Side-chain swaps in a nanobody directed at a DUF6883 domain-containing protein

A glutamate on one strand of the target, a DUF6883 domain-containing protein, lay against a tryptophan and a phenylalanine from CDR3 of the starting nanobody. Nearby, the binder's framework covered a target histidine and leucine, while CDR2 hydrogen-bonded to polar loop residues. All structures and binding outcomes described here were computed rather than measured.

Target sequence: MRIIGEVVIPPDKLSRYLLVWRPKSDKSQFLAQAGFTTQNTTDLDRALRRLVIENDAIPDRRDEYGQFVQIEGLLTGPSATLHVVIVWIRPANDARFRFVTLKPAR

Starting nanobody: EVQLVESGGGLVQAGGSLRLSCAASGSTFSRAAVGWYRQAPGKQRVVVASIGRSGTAQYSNSVKGRFTISRDNAKNTVYLQMNSLKPEDTAVYYCWLFLSISNRYWGQGTQVTVSS

Predicted structure:
């Protein structure tokens, strides 16, 4: 399926989760390979939204929180391109898909 | 289990062309995203191109405009047409098949060498 319309990407997910080093499930070192840092979070926001526009969403599980979908694609940063899977949820009480996390597709 | 076999690599002069093929076993190809990585000597493996199950192609900036990815679901095969080849394109090229985060496969790779 294609996600139509705007998605929700909370700014804190970019600036305080994806781009900040963590002892477990760190995304920041992976994203830094493409040149994404806390100093260019708007570039990451745009790249994530481009992936939504350019790729099919594949339905995943549904639970009490909503419908999960995955988007596999190429995330182009300032210095390199990464192969990623983006996880989104459409909550039961919202028509908009919300960003959950990013994983390397490797 | 899916097996992926690349072919079409070889030695070519700069400015030349090659077409890589990757044949997939099993019945999952048409449901998968497929694509190509490459790894140059002493470098990290990087993504080159992908094509989704709906046929939407994506490229890294380094190959955009020169390479074309395509798929033939009837033959369970993904192709990479490489034109205007440069010495920096020298690498082992791996195809990959992606059904989900937990169901991903790589091939053994095919060597591409571009001489100046």
């Amino acid at each position: 399926m294609r996600i139509i319309g705007e998605v929700v990407i909370p700014p804190d997910k970019l600036s305080r989760y994806l781009l900040v080093w963590r002892p477990k499930s760190d995304k920041s070192q992976f994203l830094a390979q493409a040149g994404f840092t806390t100093q260019n979070t708007t570039d990451l926001d745009r790249a994530l939204r481009r992936l939504v526009i350019e790729n099919d969403a594949i339905p995943d599980r549904r639970d009490e929180y909503g419908q999960f979908v995955q988007i596999e694609g190429l995330l182009t940063g300032p210095s390199a391109t990464l192969h990623v899977v983006i996880v989104w949820i459409r909550p039961a009480n919202d028509a908009r898909f919300r960003f959950v996390t990013l994983k390397p597709a490797r | 289990e899916v097996q992926l076999v690349e072919s079409g690599g070889g030695l070519v002069q700069a400015g030349g062309s090659l077409r890589l093929s990757c044949a997939a076993s099993g019945s999952t190809f048409s449901r998968a995203a497929v694509g190509w990585y490459r790894q140059a000597p002493g470098k990290q493996r990087v993504v080159v191109a992908s094509i989704g199950r709906s046929g939407t192609a994506q490229y890294s900036n380094s190959v955009k405009g020169r390479f074309t990815i395509s798929r033939d679901n009837a033959k369970n095969t993904v192709y990479l047409q490489m034109n205007s080849l440069k010495p920096e394109d020298t690498a082992v090229y791996y195809c990959w098949l992606f059904l989900s985060i937990s169901n991903r496969y790589w091939g053994q790779g095919t060597q591409v060498t571009v001489s100046s």

Numbering is sequential along each chain and follows no antibody scheme. Residues belong to the binder unless marked as the target's. Each variant was made from, and compared with, the working design, meaning the best design up to that point.

Variant 1. F98W, S100G and I101V altered CDR3, where F98 had rested on target E72 and V85, S100 had grazed target Q70, and I101 had lain against target Q70 and V85. The predicted affinity, set against the starting design, came out behind. The variant could not be placed reliably on the target, so no contacts explained the loss, and the swaps were dropped.

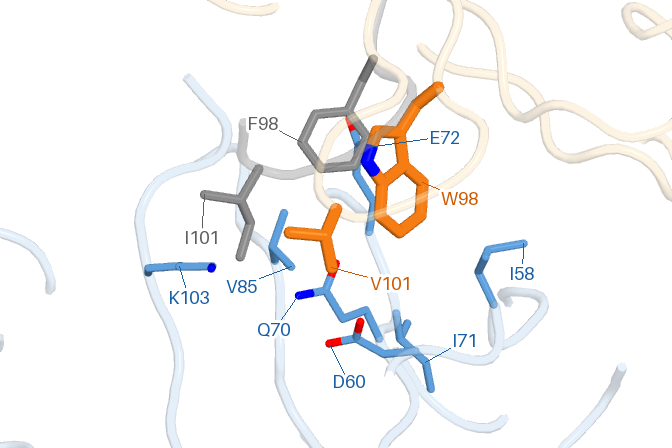
F98W and I101V near target Q70, E72 and V85, with old side chains in gray, new ones in orange and target residues in blue. Dashes in these pictures mark polar contacts in a single prediction; the discussion ignores those that don't recur across predictions.

Variant 2. A33N changed a CDR1 alanine that had only brushed target E72, and T56D a CDR2 threonine hydrogen-bonded to target R2. This variant was modelled as a stronger binder than the starting design. N33 lay against target E72 and hydrogen-bonded to it, while D56 formed a salt bridge with target R2. Either the amide donor beside a carboxylate or the new charge pair could have helped, and both swaps entered the working design.

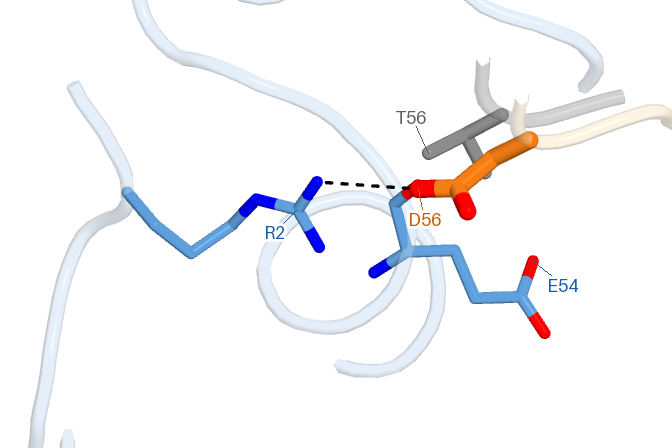
T56D beside target R2 and E54.

Variant 3. The binder was changed by S54E, at a CDR2 serine hydrogen-bonded to target D56, and F98L, at the ring covering target E72 and V85. What followed for predicted binding was severe impairment, and neither swap was kept. No dependable complex emerged. A glutamate might have been repelled by target D56, and leucine might have covered the strands less fully than a ring.

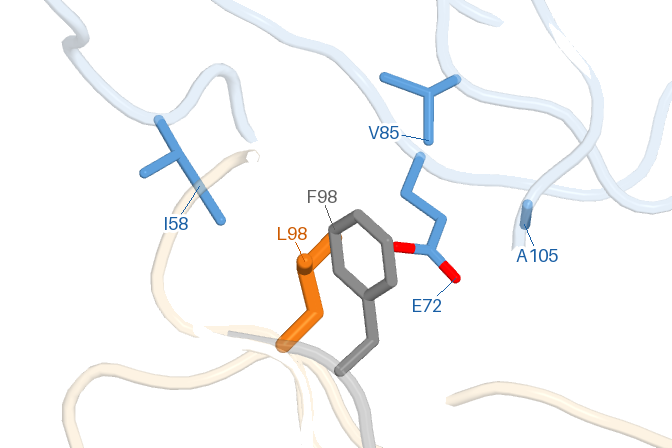
F98L among target I58, E72, V85 and A105.

Variant 4. R53K and S54D replaced CDR2 neighbours that both engaged target D56, the arginine by a salt bridge and the serine by a hydrogen bond. The computed effect on affinity was strongly detrimental, and the pair was discarded. The binding arrangement was uncertain. Lysine kept the charge but lacked arginine's broad hydrogen-bonding group, and aspartate presumably set one acid against another.

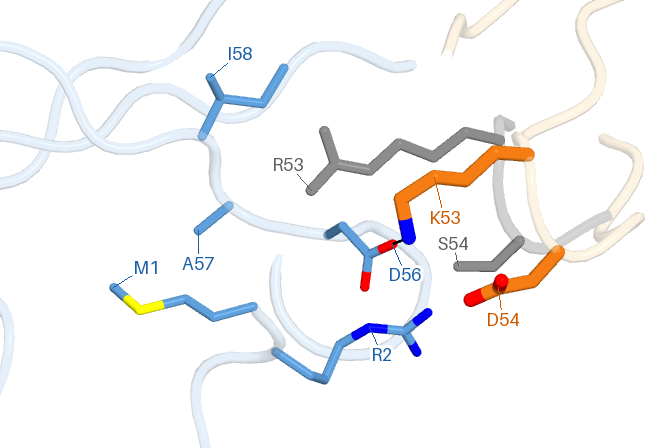
R53K and S54D near target R2, D56 and I58.

Variant 5. R53T removed the arginine paired with target D56, and I101V shortened the CDR3 isoleucine resting on target V85. Predicted binding went down sharply, leaving the working design unchanged. With no trustworthy model of the complex, a lost charge pair and a shorter hydrophobic reach were both plausible causes.

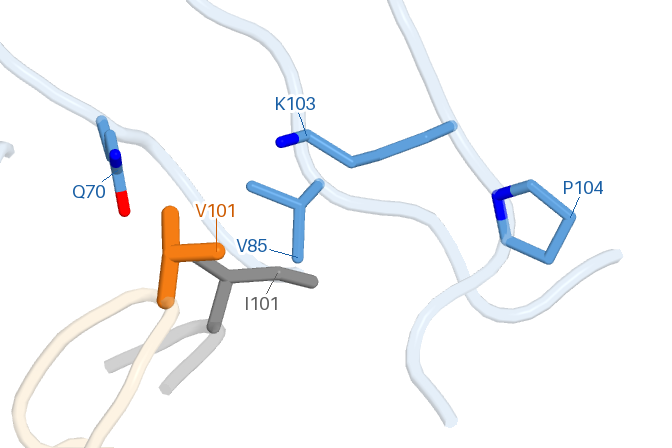
I101V beside target Q70, V85 and K103.

Variant 6. R31I, at a CDR1 position without a lasting target contact, was combined with F98W and I101V, whose original residues together covered target E72 and V85. Against the working design, these swaps were predicted to leave a much poorer binder, and they were dropped. No settled binding mode was found. The CDR3 pair shared with variant 1 was the natural suspect, although an indirect effect of R31I remained possible.

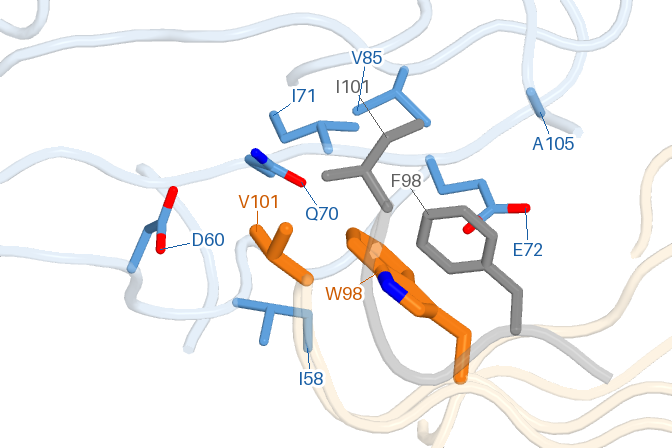
F98W and I101V among target I58, Q70, E72 and V85.

Variant 7. N33H, S54E and I101M altered every CDR: N33 had hydrogen-bonded to target E72, S54 to target D56, and I101 had touched target V85. The modelled affinity came out far behind that of the working design, which was retained. New contacts could not be assigned. An acid at position 54 again accompanied a large loss, consistent with repulsion from target D56, though the other swaps could also have contributed.

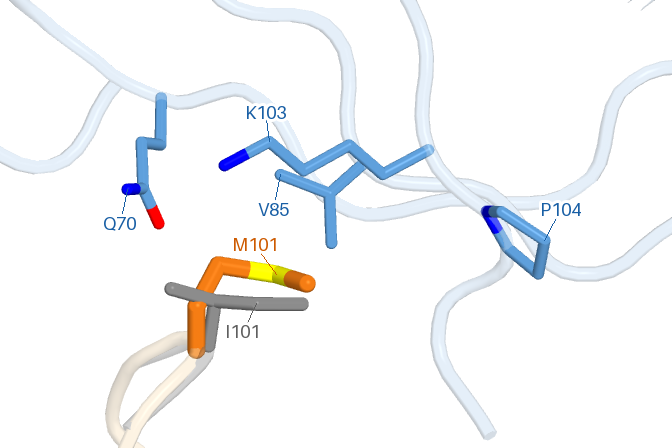
I101M laid onto the earlier design's pose, near target Q70 and V85.

Variant 8. S50L replaced a small CDR2 residue lying against target L74, and S100G a CDR3 serine that by now had no persistent contact. The variant was predicted to be a stronger binder, and both swaps were carried forward. L50 spread across target G73, L74 and H83, while G100 skimmed target I58 and Q70. Elsewhere, hydrogen bonds appeared from S54 to target R2, from its backbone to target D56, and from W96 to target E72. R53 lost its salt bridge, and V47 left target T81. Leucine probably filled a largely nonpolar patch better, although glycine may also have helped CDR3 settle.

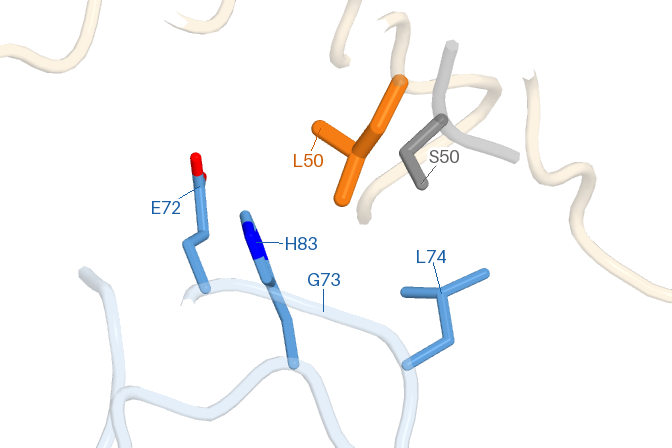
S50L against target E72, G73, L74 and H83.

Variant 9. F98W and I101V were made together in this background. F98 had contacted target I58, E72 and V85, and I101 target Q70, V85 and A105, with its backbone hydrogen-bonded to that glutamine. What followed for computed binding was a large impairment, with no credible placement, and the pair was rejected. Every variant containing I101V had lost ground, suggesting that valine suited this position poorly, but the swap had never been made alone.

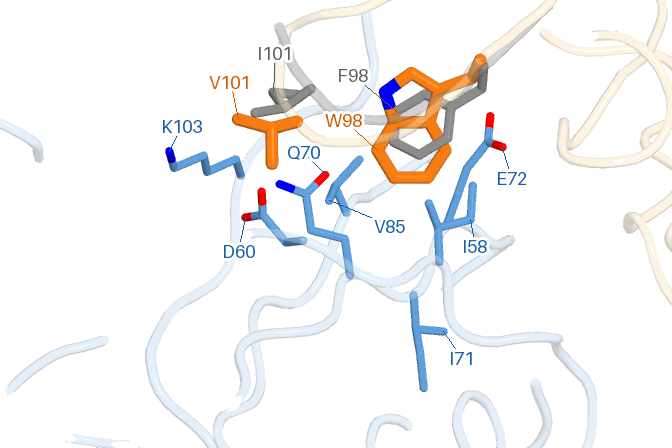
F98W and I101V laid onto the earlier design's pose, near target I58, Q70, E72 and V85.

Variant 10. D56T restored threonine in place of the aspartate paired with target R2, and I101Q put an amide where isoleucine had met target Q70, V85 and A105. The expected effect on affinity was beneficial, and both were kept. T56 hydrogen-bonded to target R2. Q101 reached target D60, touching and hydrogen-bonding to it, and retained the backbone bond to target Q70. R104 exchanged its bond to the backbone of target A105 for a salt bridge with target E72, as W96 lost its bond to that glutamate and L50 left target H83. Glutamine plausibly suited this acidic part of the site, and the salt bridge at binder position 56 appeared dispensable.

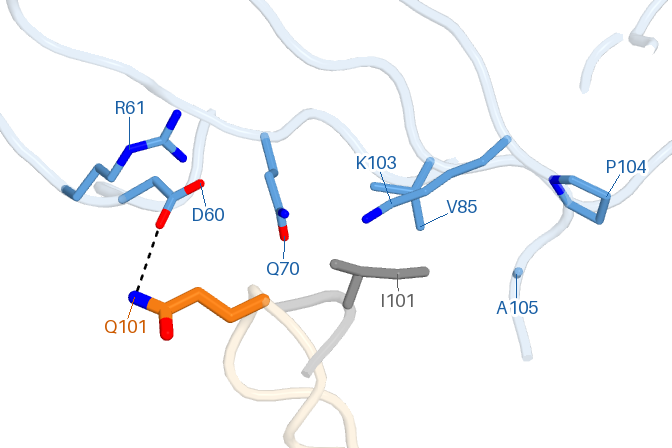
I101Q among target D60, Q70, V85 and A105.

Variant 11. S54T and G100A each added a methyl group, to a serine hydrogen-bonded to target R2 and D56 and to a glycine lightly touching target I58 and Q70. Modelled binding went down steeply, and neither was retained. T54 bonded only to target D56. A100 pressed on target I58, as did R53, while F98 lost that contact and Q101 lost its backbone bond to target Q70. Even slight extra bulk at one or both positions may have shifted the loops.

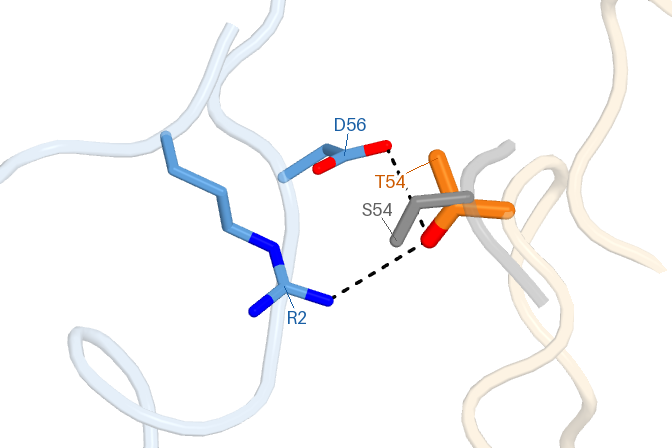
S54T beside target R2 and D56.

Variant 12. G100D replaced the glycine near target I58 and Q70, and R104Y the CDR3 arginine that paired with target E72 and hydrogen-bonded to the backbone of target R106. The swaps were predicted to leave a far poorer binder and were set aside. D100 found no stable partner, Y104 merely leaned on target R106, and Q101 met target Q70 through its side chain instead of its backbone. Losing the salt bridge while adding negative charge near an acidic surface was a likely cause.

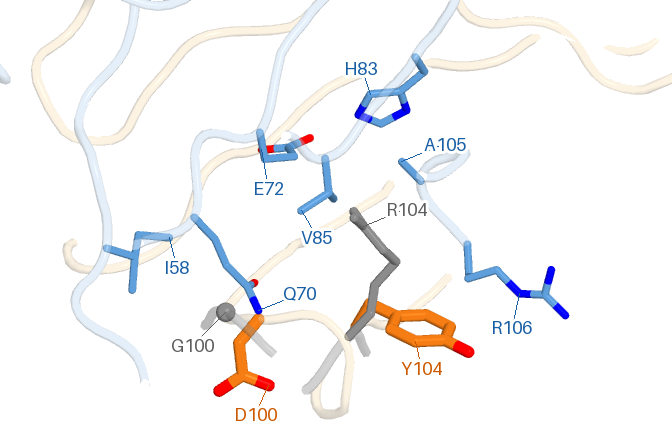
R104Y and G100D near target I58, Q70, E72 and R106.

Variant 13. G52N, F98W and N103R changed a CDR2 glycine that had grazed target D56, the ring on target I58, E72 and V85, and a CDR3 asparagine with no regular partner. The predicted affinity came out ahead, and all three swaps joined the working design. N52 hydrogen-bonded to target N55 and the backbone of target E54, W98 extended the ring's coverage to target Q70, and R103 made no lasting contact. Framework S60 and N61 engaged target T81 and L50 reached target E72, while T56 released target R2. The new amide and larger ring were both plausible contributors. Tryptophan was evidently acceptable here, which pointed to I101V or the different background in its earlier losses.

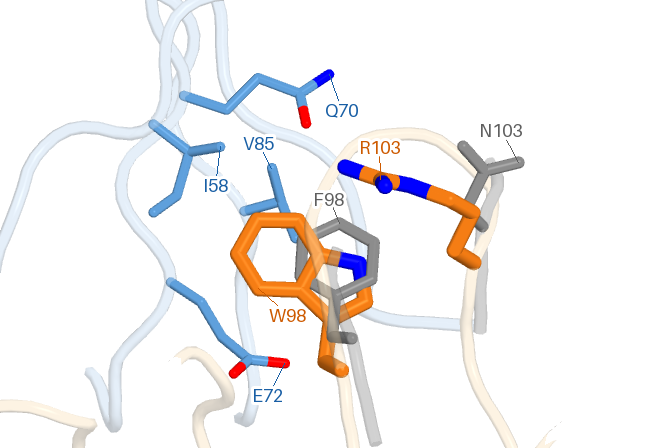
F98W and N103R, with target I58, Q70, E72 and V85.

Variant 14. N33H and N52S replaced asparagines hydrogen-bonded, respectively, to target E72 and to target E54 and N55, while S102D changed an unengaged CDR3 serine. The variant was computed to be a much weaker binder and was not pursued. Its position on the target was unresolved. Histidine may have fitted poorly, as variant 7 also allowed, serine may have been too short, or the added acid may have been unfavorable.

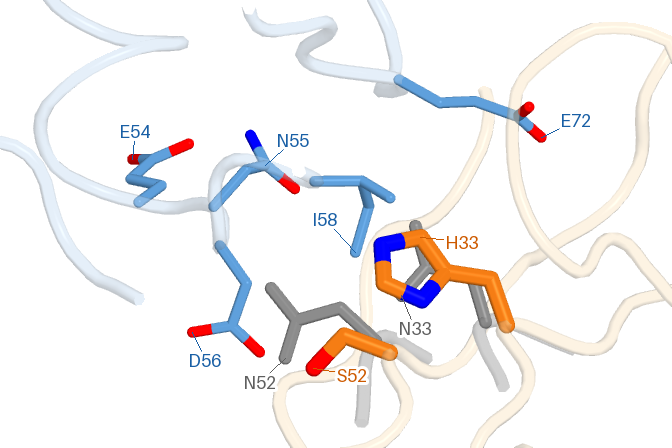
N52S and N33H near target E54, N55 and E72.

Variant 15. The binder was changed by L50E, G100K and R104M. L50 had covered target E72, G73 and L74, G100 had brushed target I58 and Q70, and R104 had engaged target E72 and R106. The predicted consequence was severe impairment, and the working design stood. No reliable complex was obtained, but bringing an acid toward target E72 while removing its positive partner probably hurt, and lysine may have crowded position 100.

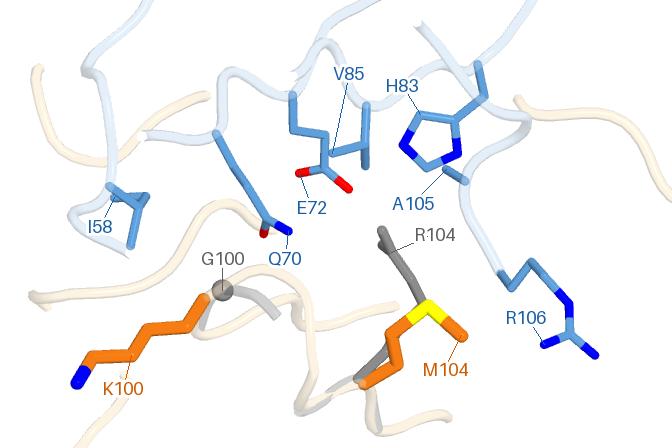
R104M and G100K laid onto the earlier design's pose, near target I58, Q70, E72 and R106.

Variant 16. L50S, R53S and Q101G all shortened side chains. L50 had spanned target E72 to L74, and R53 had lain on target I58 and was again salt-bridged to target D56. Q101 had bonded to the backbone of target P59 and, through its own backbone, to target Q70. The modelled effect on affinity was highly detrimental, so none was kept. S50 scarcely reached target L74, S53 offered only a hydrogen bond to target D56, and G101 kept just its backbone bond. The loss likely reflected a thinner interface, with no single swap identifiable as the cause.

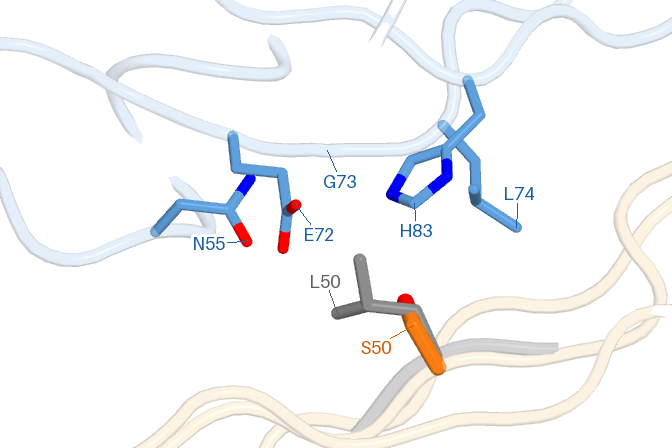
L50S beside target E72, G73 and L74.

Variant 17. Q58L, W98M and Q101N came together. Q58 in CDR2 had hydrogen-bonded to target N55 and the backbone of target L74, W98 had covered target I58, Q70, E72 and V85, and Q101 had bonded to target P59 and Q70. Expected binding went down greatly, and the swaps were discarded. L58 touched target E54 and L74, and N101 target I58 and Q70, both without hydrogen bonds. M98 reached only target E72, with which R104 no longer paired. Simple packing apparently could not replace the polar bonds and broad aromatic face.

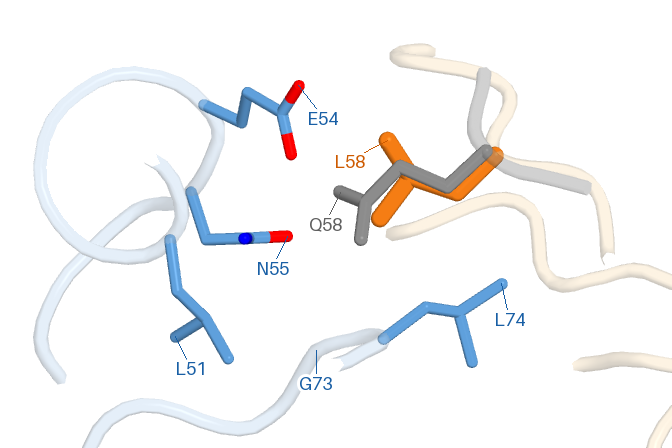
Q58L among target E54, N55 and L74.

Variant 18. L50H replaced the leucine on target E72, G73 and L74, and W96L the CDR3 tryptophan on target E72 and H83. Against the working design, the pair was predicted to leave a much poorer binder and was dropped. Modelling gave no clear bound arrangement. A polar ring at position 50, a smaller side chain at 96, or both may have disrupted the packing around target E72.

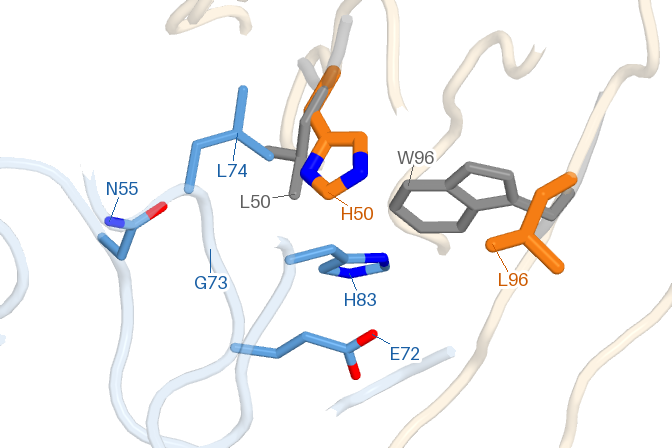
L50H and W96L near target E72, L74 and H83.

Variant 19. Y59S trimmed a CDR2 tyrosine in glancing contact with target L74 and T81, and R104Q neutralized the arginine engaging target E72 and R106. The computed affinity came out far behind, and neither swap was adopted. S59 only grazed target L74, Q104 rested on target R106 without polar bonds, and L50 shifted from target E72 toward target H83. Loss of the salt bridge was the likeliest reason, in keeping with variants 12 and 15, although Y59 might also have supported its loop.

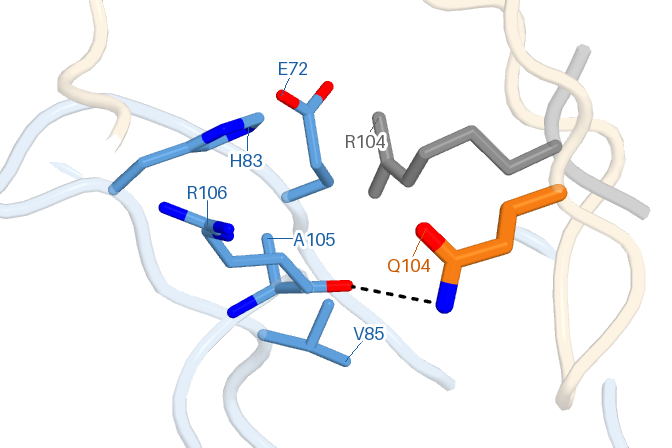
R104Q beside target E72, A105 and R106.

The best design overall was variant 13, which was predicted to bind far better than the starting nanobody and had a confidently modelled interface. It carried A33N, S50L, G52N, F98W, S100G, I101Q and N103R, with position 56 back at its original threonine.

Final nanobody: EVQLVESGGGLVQAGGSLRLSCAASGSTFSRANVGWYRQAPGKQRVVVALINRSGTAQYSNSVKGRFTISRDNAKNTVYLQMNSLKPEDTAVYYCWLWLGQSRRYWGQGTQVTVSS

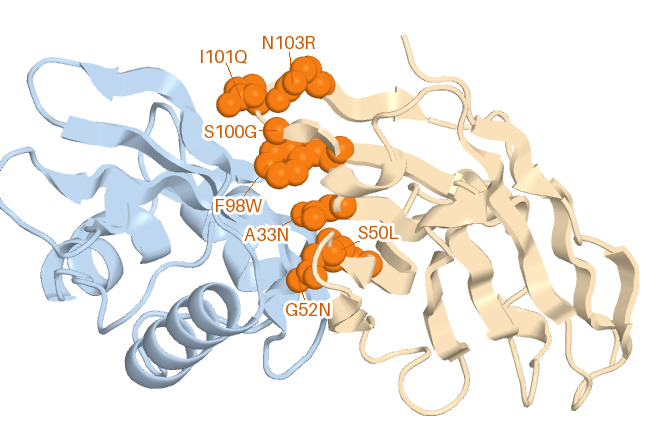
The whole final complex, with the target in pale blue, the binder in pale orange and side chains that differ from the start as orange spheres.

Overall, the predictions favored a binder that surrounded target E72 with both polar partners and packing: an amide at position 33, arginine at 104, leucine at 50 and large aromatic rings at 96 and 98. The leucine and rings also covered target I58, L74, H83 and V85, supported by framework Y37 and V47. Along the target's E54 to D56 stretch, the favored residues were amides at binder positions 52 and 58, arginine at 53 and a small serine at 54. In CDR3, the predictions favored glycine at 100 and a glutamine at 101 long enough to reach target P59 or D60.

Because swaps always came in groups, each preference remained an inference. The predictions disfavored variants with acids at binder positions 50, 54 or 100, histidine at 33 or 50, added bulk at 54 or 100, smaller nonaromatic residues at 96 or 98, shorter side chains at 101, or any tested replacement of the arginines facing target D56 and E72.